# A nanobody against an SRPBCC family protein

The target is an SRPBCC family protein, a fold that typically wraps a curved sheet around a long helix to enclose a hydrophobic cavity. The binding site brings together nonpolar strand residues, several loops, and a helical stretch rich in aromatic and aliphatic side chains.

Target sequence: MARNRRLILSSPSEVWSLLSDGHRYGEWVTGTQRILAADAHWPEVGARLEVRLGTGPLTIDDTCVVRICEPRRRLELEAKADPFGAARIAMNLIPWGENTLFVLDWHPLLGPGTRMHGFPVDYFVKLRNGMMLTKLARIAVREHGAEPAGRDAPEPPQGPSRALPG

Starting nanobody: QVQLVESGGGLVQAGGSLRLSCAASGFTSSIPLMNWFRRAPGKEREFVAAIATGGDITFYTDSVQGRFTISRDHAKNTVSLQMNSLRPEDTAVYYCAALLALWLNYKLYWGQGTRVTVSA

This is the structural model for those sequences.
Amino acid sequence: MARNRRLILSSPSEVWSLLSDGHRYGEWVTGTQRILAADAHWPEVGARLEVRLGTGPLTIDDTCVVRICEPRRRLELEAKADPFGAARIAMNLIPWGENTLFVLDWHPLLGPGTRMHGFPVDYFVKLRNGMMLTKLARIAVREHGAEPAGRDAPEPPQGPSRALPG
Amino acid sequence: QVQLVESGGGLVQAGGSLRLSCAASGFTSSIPLMNWFRRAPGKEREFVAAIATGGDITFYTDSVQGRFTISRDHAKNTVSLQMNSLRPEDTAVYYCAALLALWLNYKLYWGQGTRVTVSA
């Protein structure tokens, strides 16, 4: 399991507005070439999102489905991956003053027959998911949050961090 | 079409060396982690070594630490495993594996394997 926490200087309702628009996931989820389809009732339980991954002519299509939806508090997706397992992606929005502590959990559903002792998957998942959360935080602050630090304020808490590109 | 092709397996005496290679093709993005796994007769497939795409970060299972070296050749898009001081318990089919990011998920892609036999 990999867990990331990010303080987003935007309210839970404002962050939720980004998560509740299935067509916007490509703006912060690394590797998205295009959102192919988003069910009109996204993010209700059972709603689906179909995505195209990759660059140029080499692409892979994938699908996720909503398993839990608690508006402004919790969104849990299952990413389908044939034949080598699925994952649960849990997003929790915890109020923190006027802002949001965003918790992202990734839970692999690995099949039997492979010993994973010493395999560093959690390290790389945590690194990539952290970079994606930085993008999500920037979008939320730019569109909904307090006045950007570009006047008299210091940089936003997430701004000076040097995220490695994916 | 994602494809991983291993080579370099064979028969070697204990204390000897082998170098395995893995050629990767058909990937739509950079591969965050290239890996070697192995399956000994009658056992589960187990992790051996990994190298991050960014270069110098490597990981090894305890039983091969100090004996095996994973490396990559950017020009040839290959990953290699130098296996020194081989022991009979290193006898296995060795699999190259690529960890890819699939949107909000991650998946291992596997090669077909190359056999390594270490005789006493």

Numbering runs sequentially along each chain and follows no antibody scheme. Every structure and outcome here is a computational prediction, with nothing measured at the bench. Each design makes one replacement in the current lead, the best nanobody so far.

## CDR3 beside the target helix

The first design changes Y to E at position 106, in the nanobody's third binding loop, CDR3, and is predicted to diminish binding sharply. In the starting design, binder Y106 rests against target W106, V125 and R128 and forms hydrogen bonds with R128 and N129. Glutamate might seem a natural partner for that arginine, but the variant yields no reliable bound structure. A short, charged side chain is probably a poor cover for the nonpolar surface here.

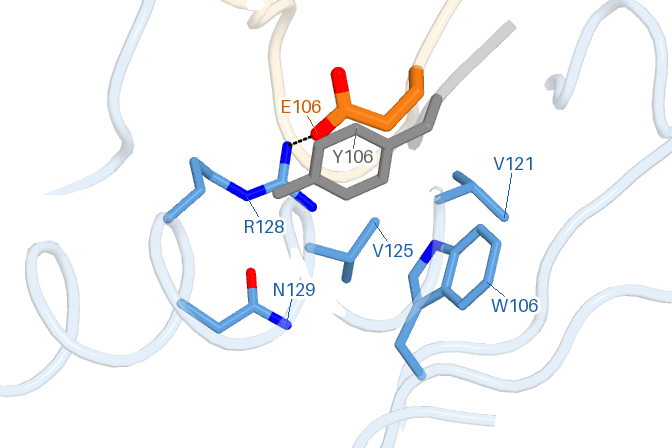
Y to E at position 106, with the old side chain in gray, the new one in orange, and target W106, V125, R128 and N129 in blue. Throughout, dashed lines are the polar contacts of just the one model drawn; the description keeps to bonds found in a majority of the models.

With Y to W at position 106, predicted binding is essentially unchanged. The tryptophan keeps the contacts with target W106, V125 and R128 and also reaches F124. It gives up the tyrosine's hydrogen bonds, and binder N105 loses its bond to target W106. Broader packing may offset these polar losses. The current lead keeps its tyrosine.

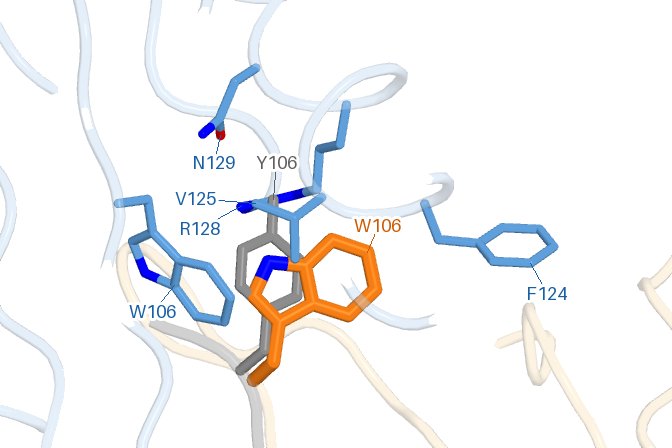
Y to W at position 106, among target W106, F124, V125, R128 and N129.

Replacing A with H at position 101 gives a design that underperforms badly in silico. Binder A101 sets its methyl group against target R128, whereas the histidine variant cannot be placed with confidence. The spot may be too confined for a polar ring.

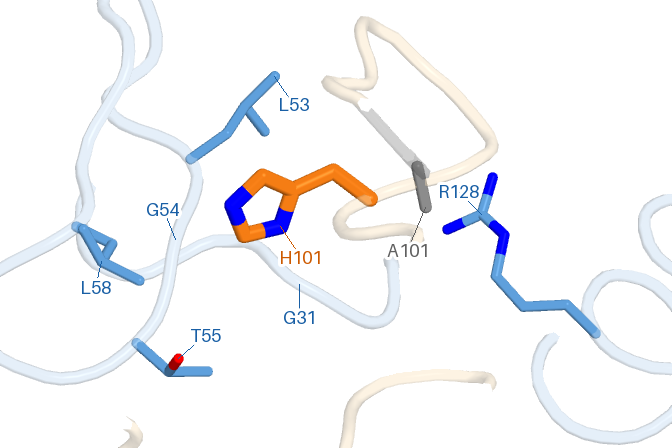
A to H at position 101, shown with target L53, T55, L58 and R128.

The design with Y to R at position 106 is expected to be a much weaker binder. No dependable model of its contacts emerges. Arginine removes the ring that lies against target W106 and V125, and it could also bring a positive charge close to target R128.

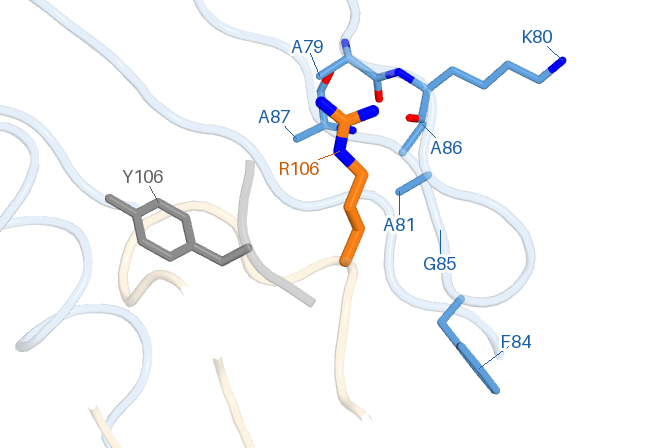
Y to R at position 106, overlaid on the earlier design's pose, with target A79, K80, A81 and F84.

A large drop in binding is predicted for N to P at position 105. Binder N105 lies against target A79 and A87 and forms a hydrogen bond with target W106. Proline has no polar side chain and restricts the backbone, so it may both remove that bond and distort the loop. The variant's position on the target is too uncertain to separate these effects.

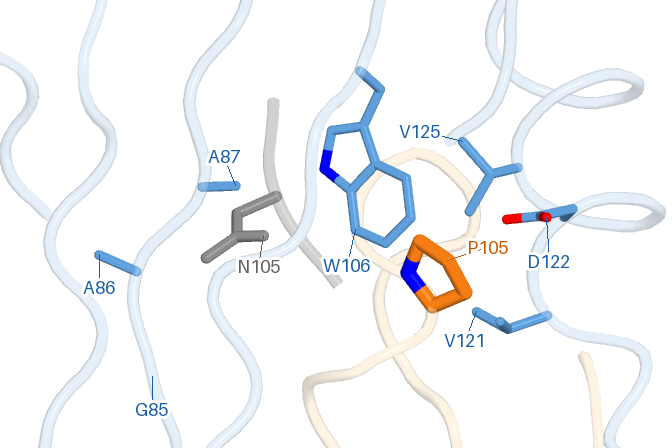
N to P at position 105, overlaid on the earlier design's pose, with target A87, W106, V121 and V125.

Changing Y to D at position 106 is predicted to diminish binding severely. As with glutamate and arginine, there is no trustworthy bound arrangement. Since charges of either sign fare poorly and tryptophan is tolerated, the patch around target W106 and V125 appears to favor a broad, uncharged side chain. The starting design remains the current lead.

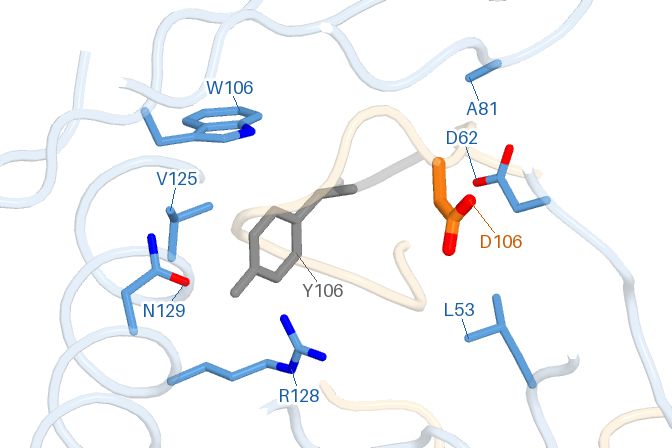
Y to D at position 106, overlaid on the earlier design's pose, with target W106, V125, R128 and N129.

## CDR2 and CDR3 along the helix face

The next design, A to M at position 52 in CDR2, outperforms the start in silico and becomes the current lead. The alanine touches target F124, while the longer, flexible methionine reaches Y123 and L127. Binder L99 and Y106 now meet target F124, although binder N35, F37 and E44 lose contact with target F119, T114 and G113, respectively. Fuller coverage of the hydrophobic helix face plausibly outweighs those losses.

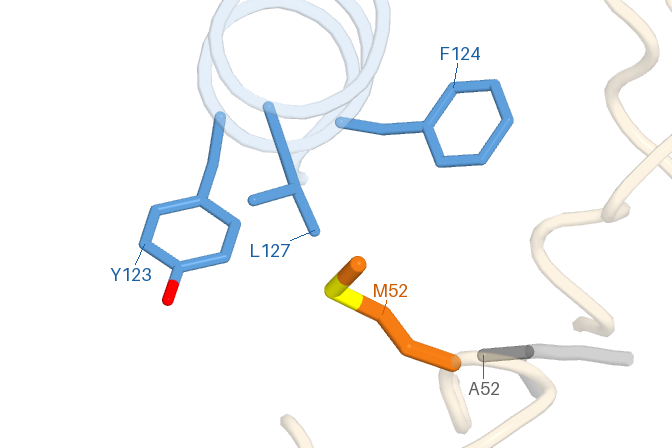
A to M at position 52, beside target Y123, F124 and L127.

On this background, A to Y at position 101 is expected to give a weaker binder. The tyrosine still touches target R128 and adds a hydrogen bond to the backbone of F124, but the nanobody shifts. Its framework gains backbone hydrogen bonds with target H117, while binder A50, M52 and L99 part from target P120, Y123 and V121. Accommodating the ring seems to cost more than the new bonds return.

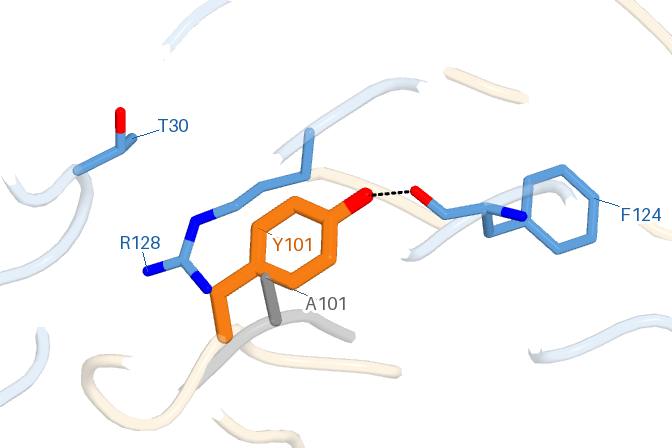
A to Y at position 101, with target T30, F124 and R128.

A to N at position 101 underperforms the current lead by a wide margin in silico. Asparagine only grazes target T30, F124 and R128. Despite some new contacts elsewhere, binder A50, L99 and Y106 lose their hold on target P120, V121 and F124. Alanine's compactness probably suits this spot, though size alone cannot explain why asparagine fares worse than tyrosine. A101 stays.

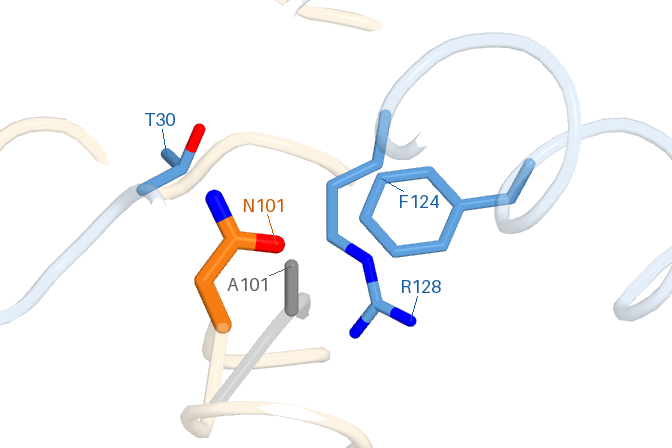
A to N at position 101, with target T30, F124 and R128.

## The strand-lined pocket and its rim

W to F at position 103 is predicted to boost binding, and it joins M52 in the current lead. The tryptophan occupies a pocket formed by target V29, T32, L49, V51, L53 and C64, with a hydrogen bond to T32. Phenylalanine lets go of T32 but keeps the other walls and adds target Y25 and D62. Its backbone retains a hydrogen bond to target R128 and gains one to D62.

Nearby, binder T28 and L102 come against target I60, while binder M52 leaves target Y123 and L127. The smaller ring may let the loop seat better, even at the price of a side-chain hydrogen bond.

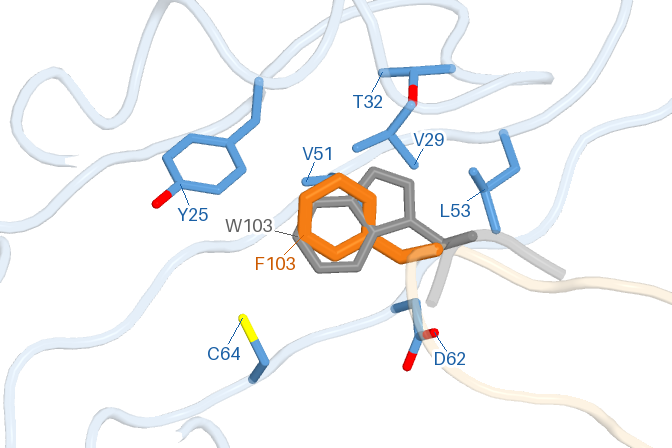
W to F at position 103, among target Y25, V29, T32, V51, L53, D62 and C64.

The design with F to V at position 103 is expected to be a far weaker binder. Valine still touches target V51, D62 and C64, but it misses Y25, V29, L49 and L53, and the backbone bond to D62 disappears. Hydrophobic character is apparently not enough without the bulk to fill the pocket, so F103 stays.

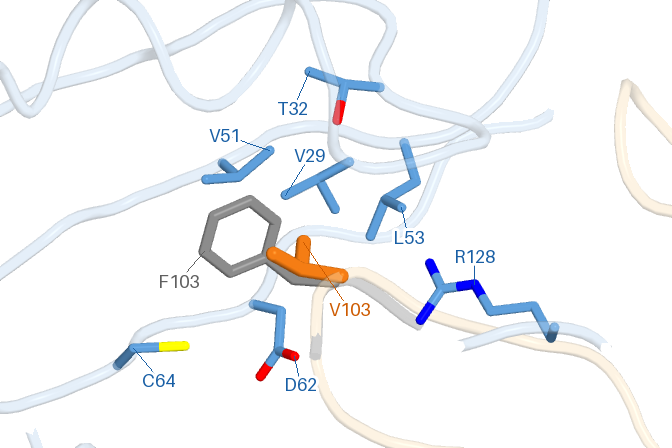
F to V at position 103, with target V29, V51, L53, D62, C64 and R128.

In CDR1, T to F at position 28 outperforms the current lead in silico and is carried forward. Threonine touches target G54, T59 and I60, and phenylalanine keeps T59 and I60. Farther away, binder N105 gains contact with target A81, and binder L108 forms a backbone-to-backbone hydrogen bond with target D82. The ring may cover I60 better or help CDR3 settle, but the local contacts alone do not explain the gain.

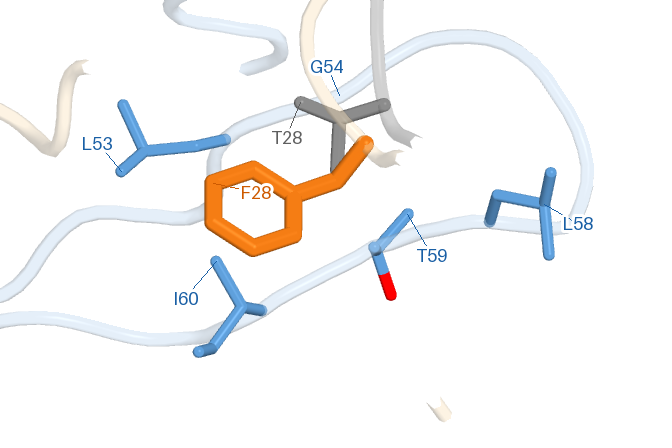
T to F at position 28, near target L53, G54, L58, T59 and I60.

## Around target F124 and the pocket

L to R at position 33 is predicted to diminish binding greatly. Either side chain touches target F124, but arginine brings a charge to a nonpolar patch, where shedding water is likely to be costly. CDR3 also changes, as binder F103 loses its backbone bond to target R128 and binder N105 leaves target A81. A new backbone bond between binder F28 and target T55 apparently does not compensate.

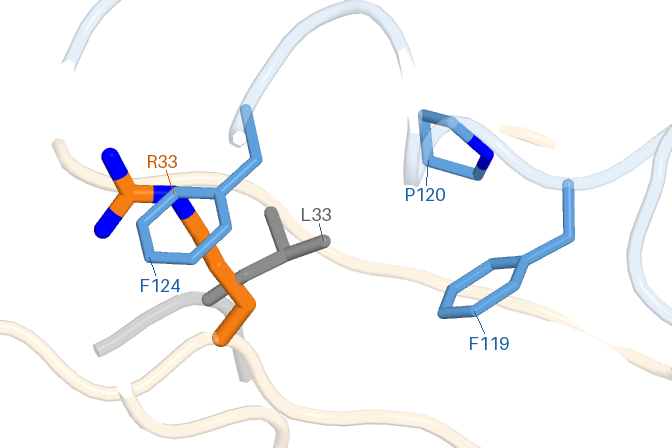
L to R at position 33, beside target F119, P120 and F124.

A weaker binder is expected from Y to I at position 106. Isoleucine preserves the packing against target W106, F124 and V125, but loses the contact with R128 and the hydrogen bonds to R128 and N129. The penalty is milder than those of the earlier charged replacements. This suggests that nonpolar coverage supplies part of what the position needs, and that an aromatic side chain reaching R128 supplies more.

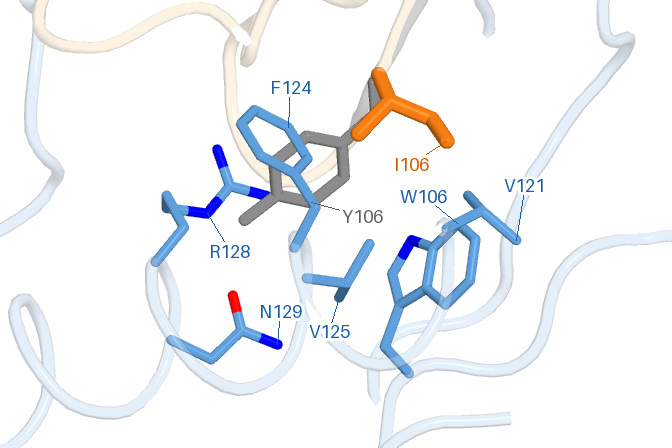
Y to I at position 106, among target W106, F124, V125, R128 and N129.

The design with F to W at position 103 underperforms in silico. Tryptophan recovers its hydrogen bond to target T32 but gives up the packing and backbone bond at D62. Binder L102 and L108 also lose their backbone bonds to target R128 and D82, respectively. The preference for phenylalanine thus holds with binder F28 present, perhaps because the surrounding loop fits better.

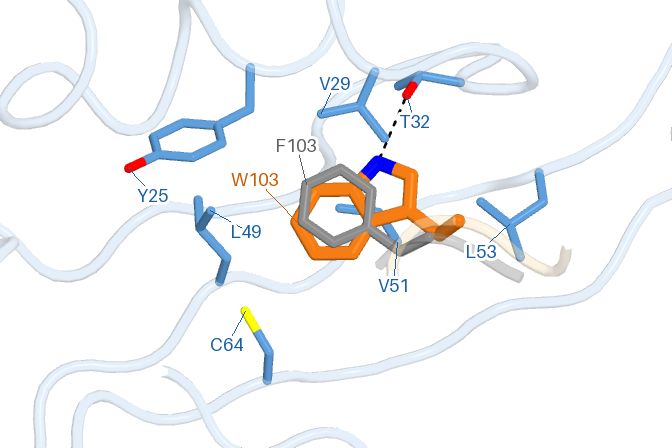
F to W at position 103, among target Y25, V29, T32, L49, V51, L53 and C64.

## The base of CDR3

With L to W at position 99, predicted binding falls steeply. Leucine bridges target F84, V121 and F124, whereas tryptophan, despite its size, no longer touches F84. Binder A50, L102 and N105 also lose contact with target P120, D62 and A81. The rigid indole probably fits poorly between the target's loop and helix, and the current lead keeps L99.

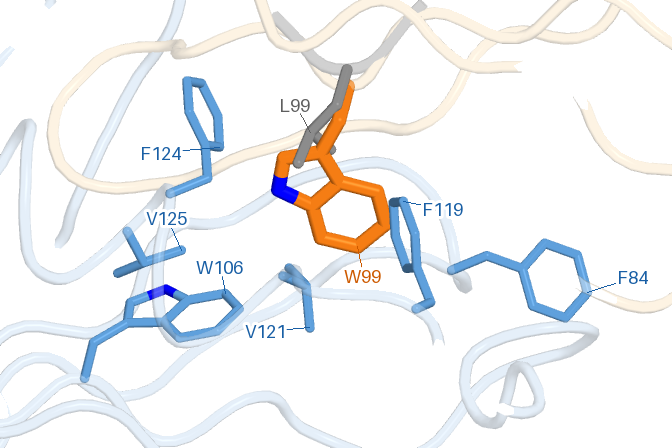
L to W at position 99, with target F84, W106, F119, V121 and F124.

L to V at position 108 is expected to make a much weaker binder. Leucine lies against target P83 and F119 while its backbone bonds to that of D82. Valine loses all of these and touches target M116 instead. Although the replacement looks conservative, a shorter side chain that branches next to the backbone seems unable to span the same gap.

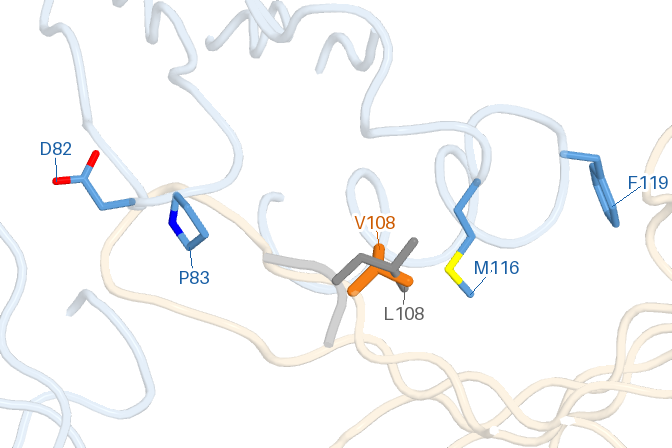
L to V at position 108, with target D82, P83, M116 and F119.

## The whole interface

The best design overall combines T to F at position 28, A to M at position 52 and W to F at position 103. It far outperforms the start in silico, and its interface is modelled with confidence.

Final nanobody: QVQLVESGGGLVQAGGSLRLSCAASGFFSSIPLMNWFRRAPGKEREFVAAIMTGGDITFYTDSVQGRFTISRDHAKNTVSLQMNSLRPEDTAVYYCAALLALFLNYKLYWGQGTRVTVSA

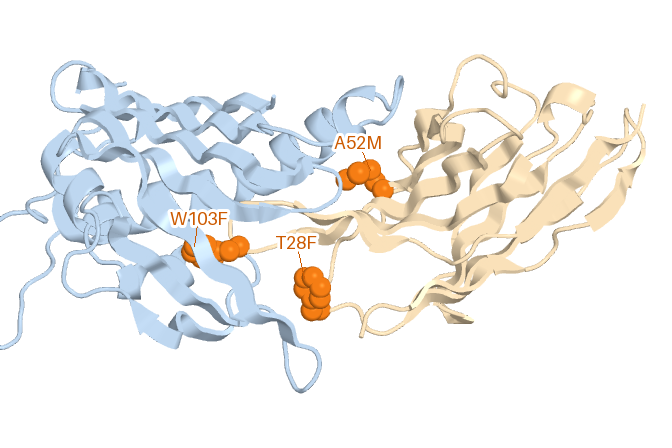
The final complex, with the target in pale blue, the binder in pale orange, and the replaced side chains F28, M52 and F103 as orange spheres.

The predictions favor a largely hydrophobic interface carried by CDR3. At binder position 103, phenylalanine suits the pocket better than tryptophan and far better than valine. Position 106 calls for a large aromatic residue, tyrosine or tryptophan, against target W106, V125 and R128. Around these, the models prefer a small alanine at 101, a hydrogen-bonding asparagine at 105, and leucines at 99 and 108 that reach the target loop bearing P83 and F84.

Outside CDR3, the predictions favor phenylalanine at 28 against target T59 and I60, with leucine at 33 and methionine at 52, both of which end up against target F124. They argue against charge at 106, arginine at 33, proline at 105, enlarging 99 or 101, and shortening 103 or 108 to valine.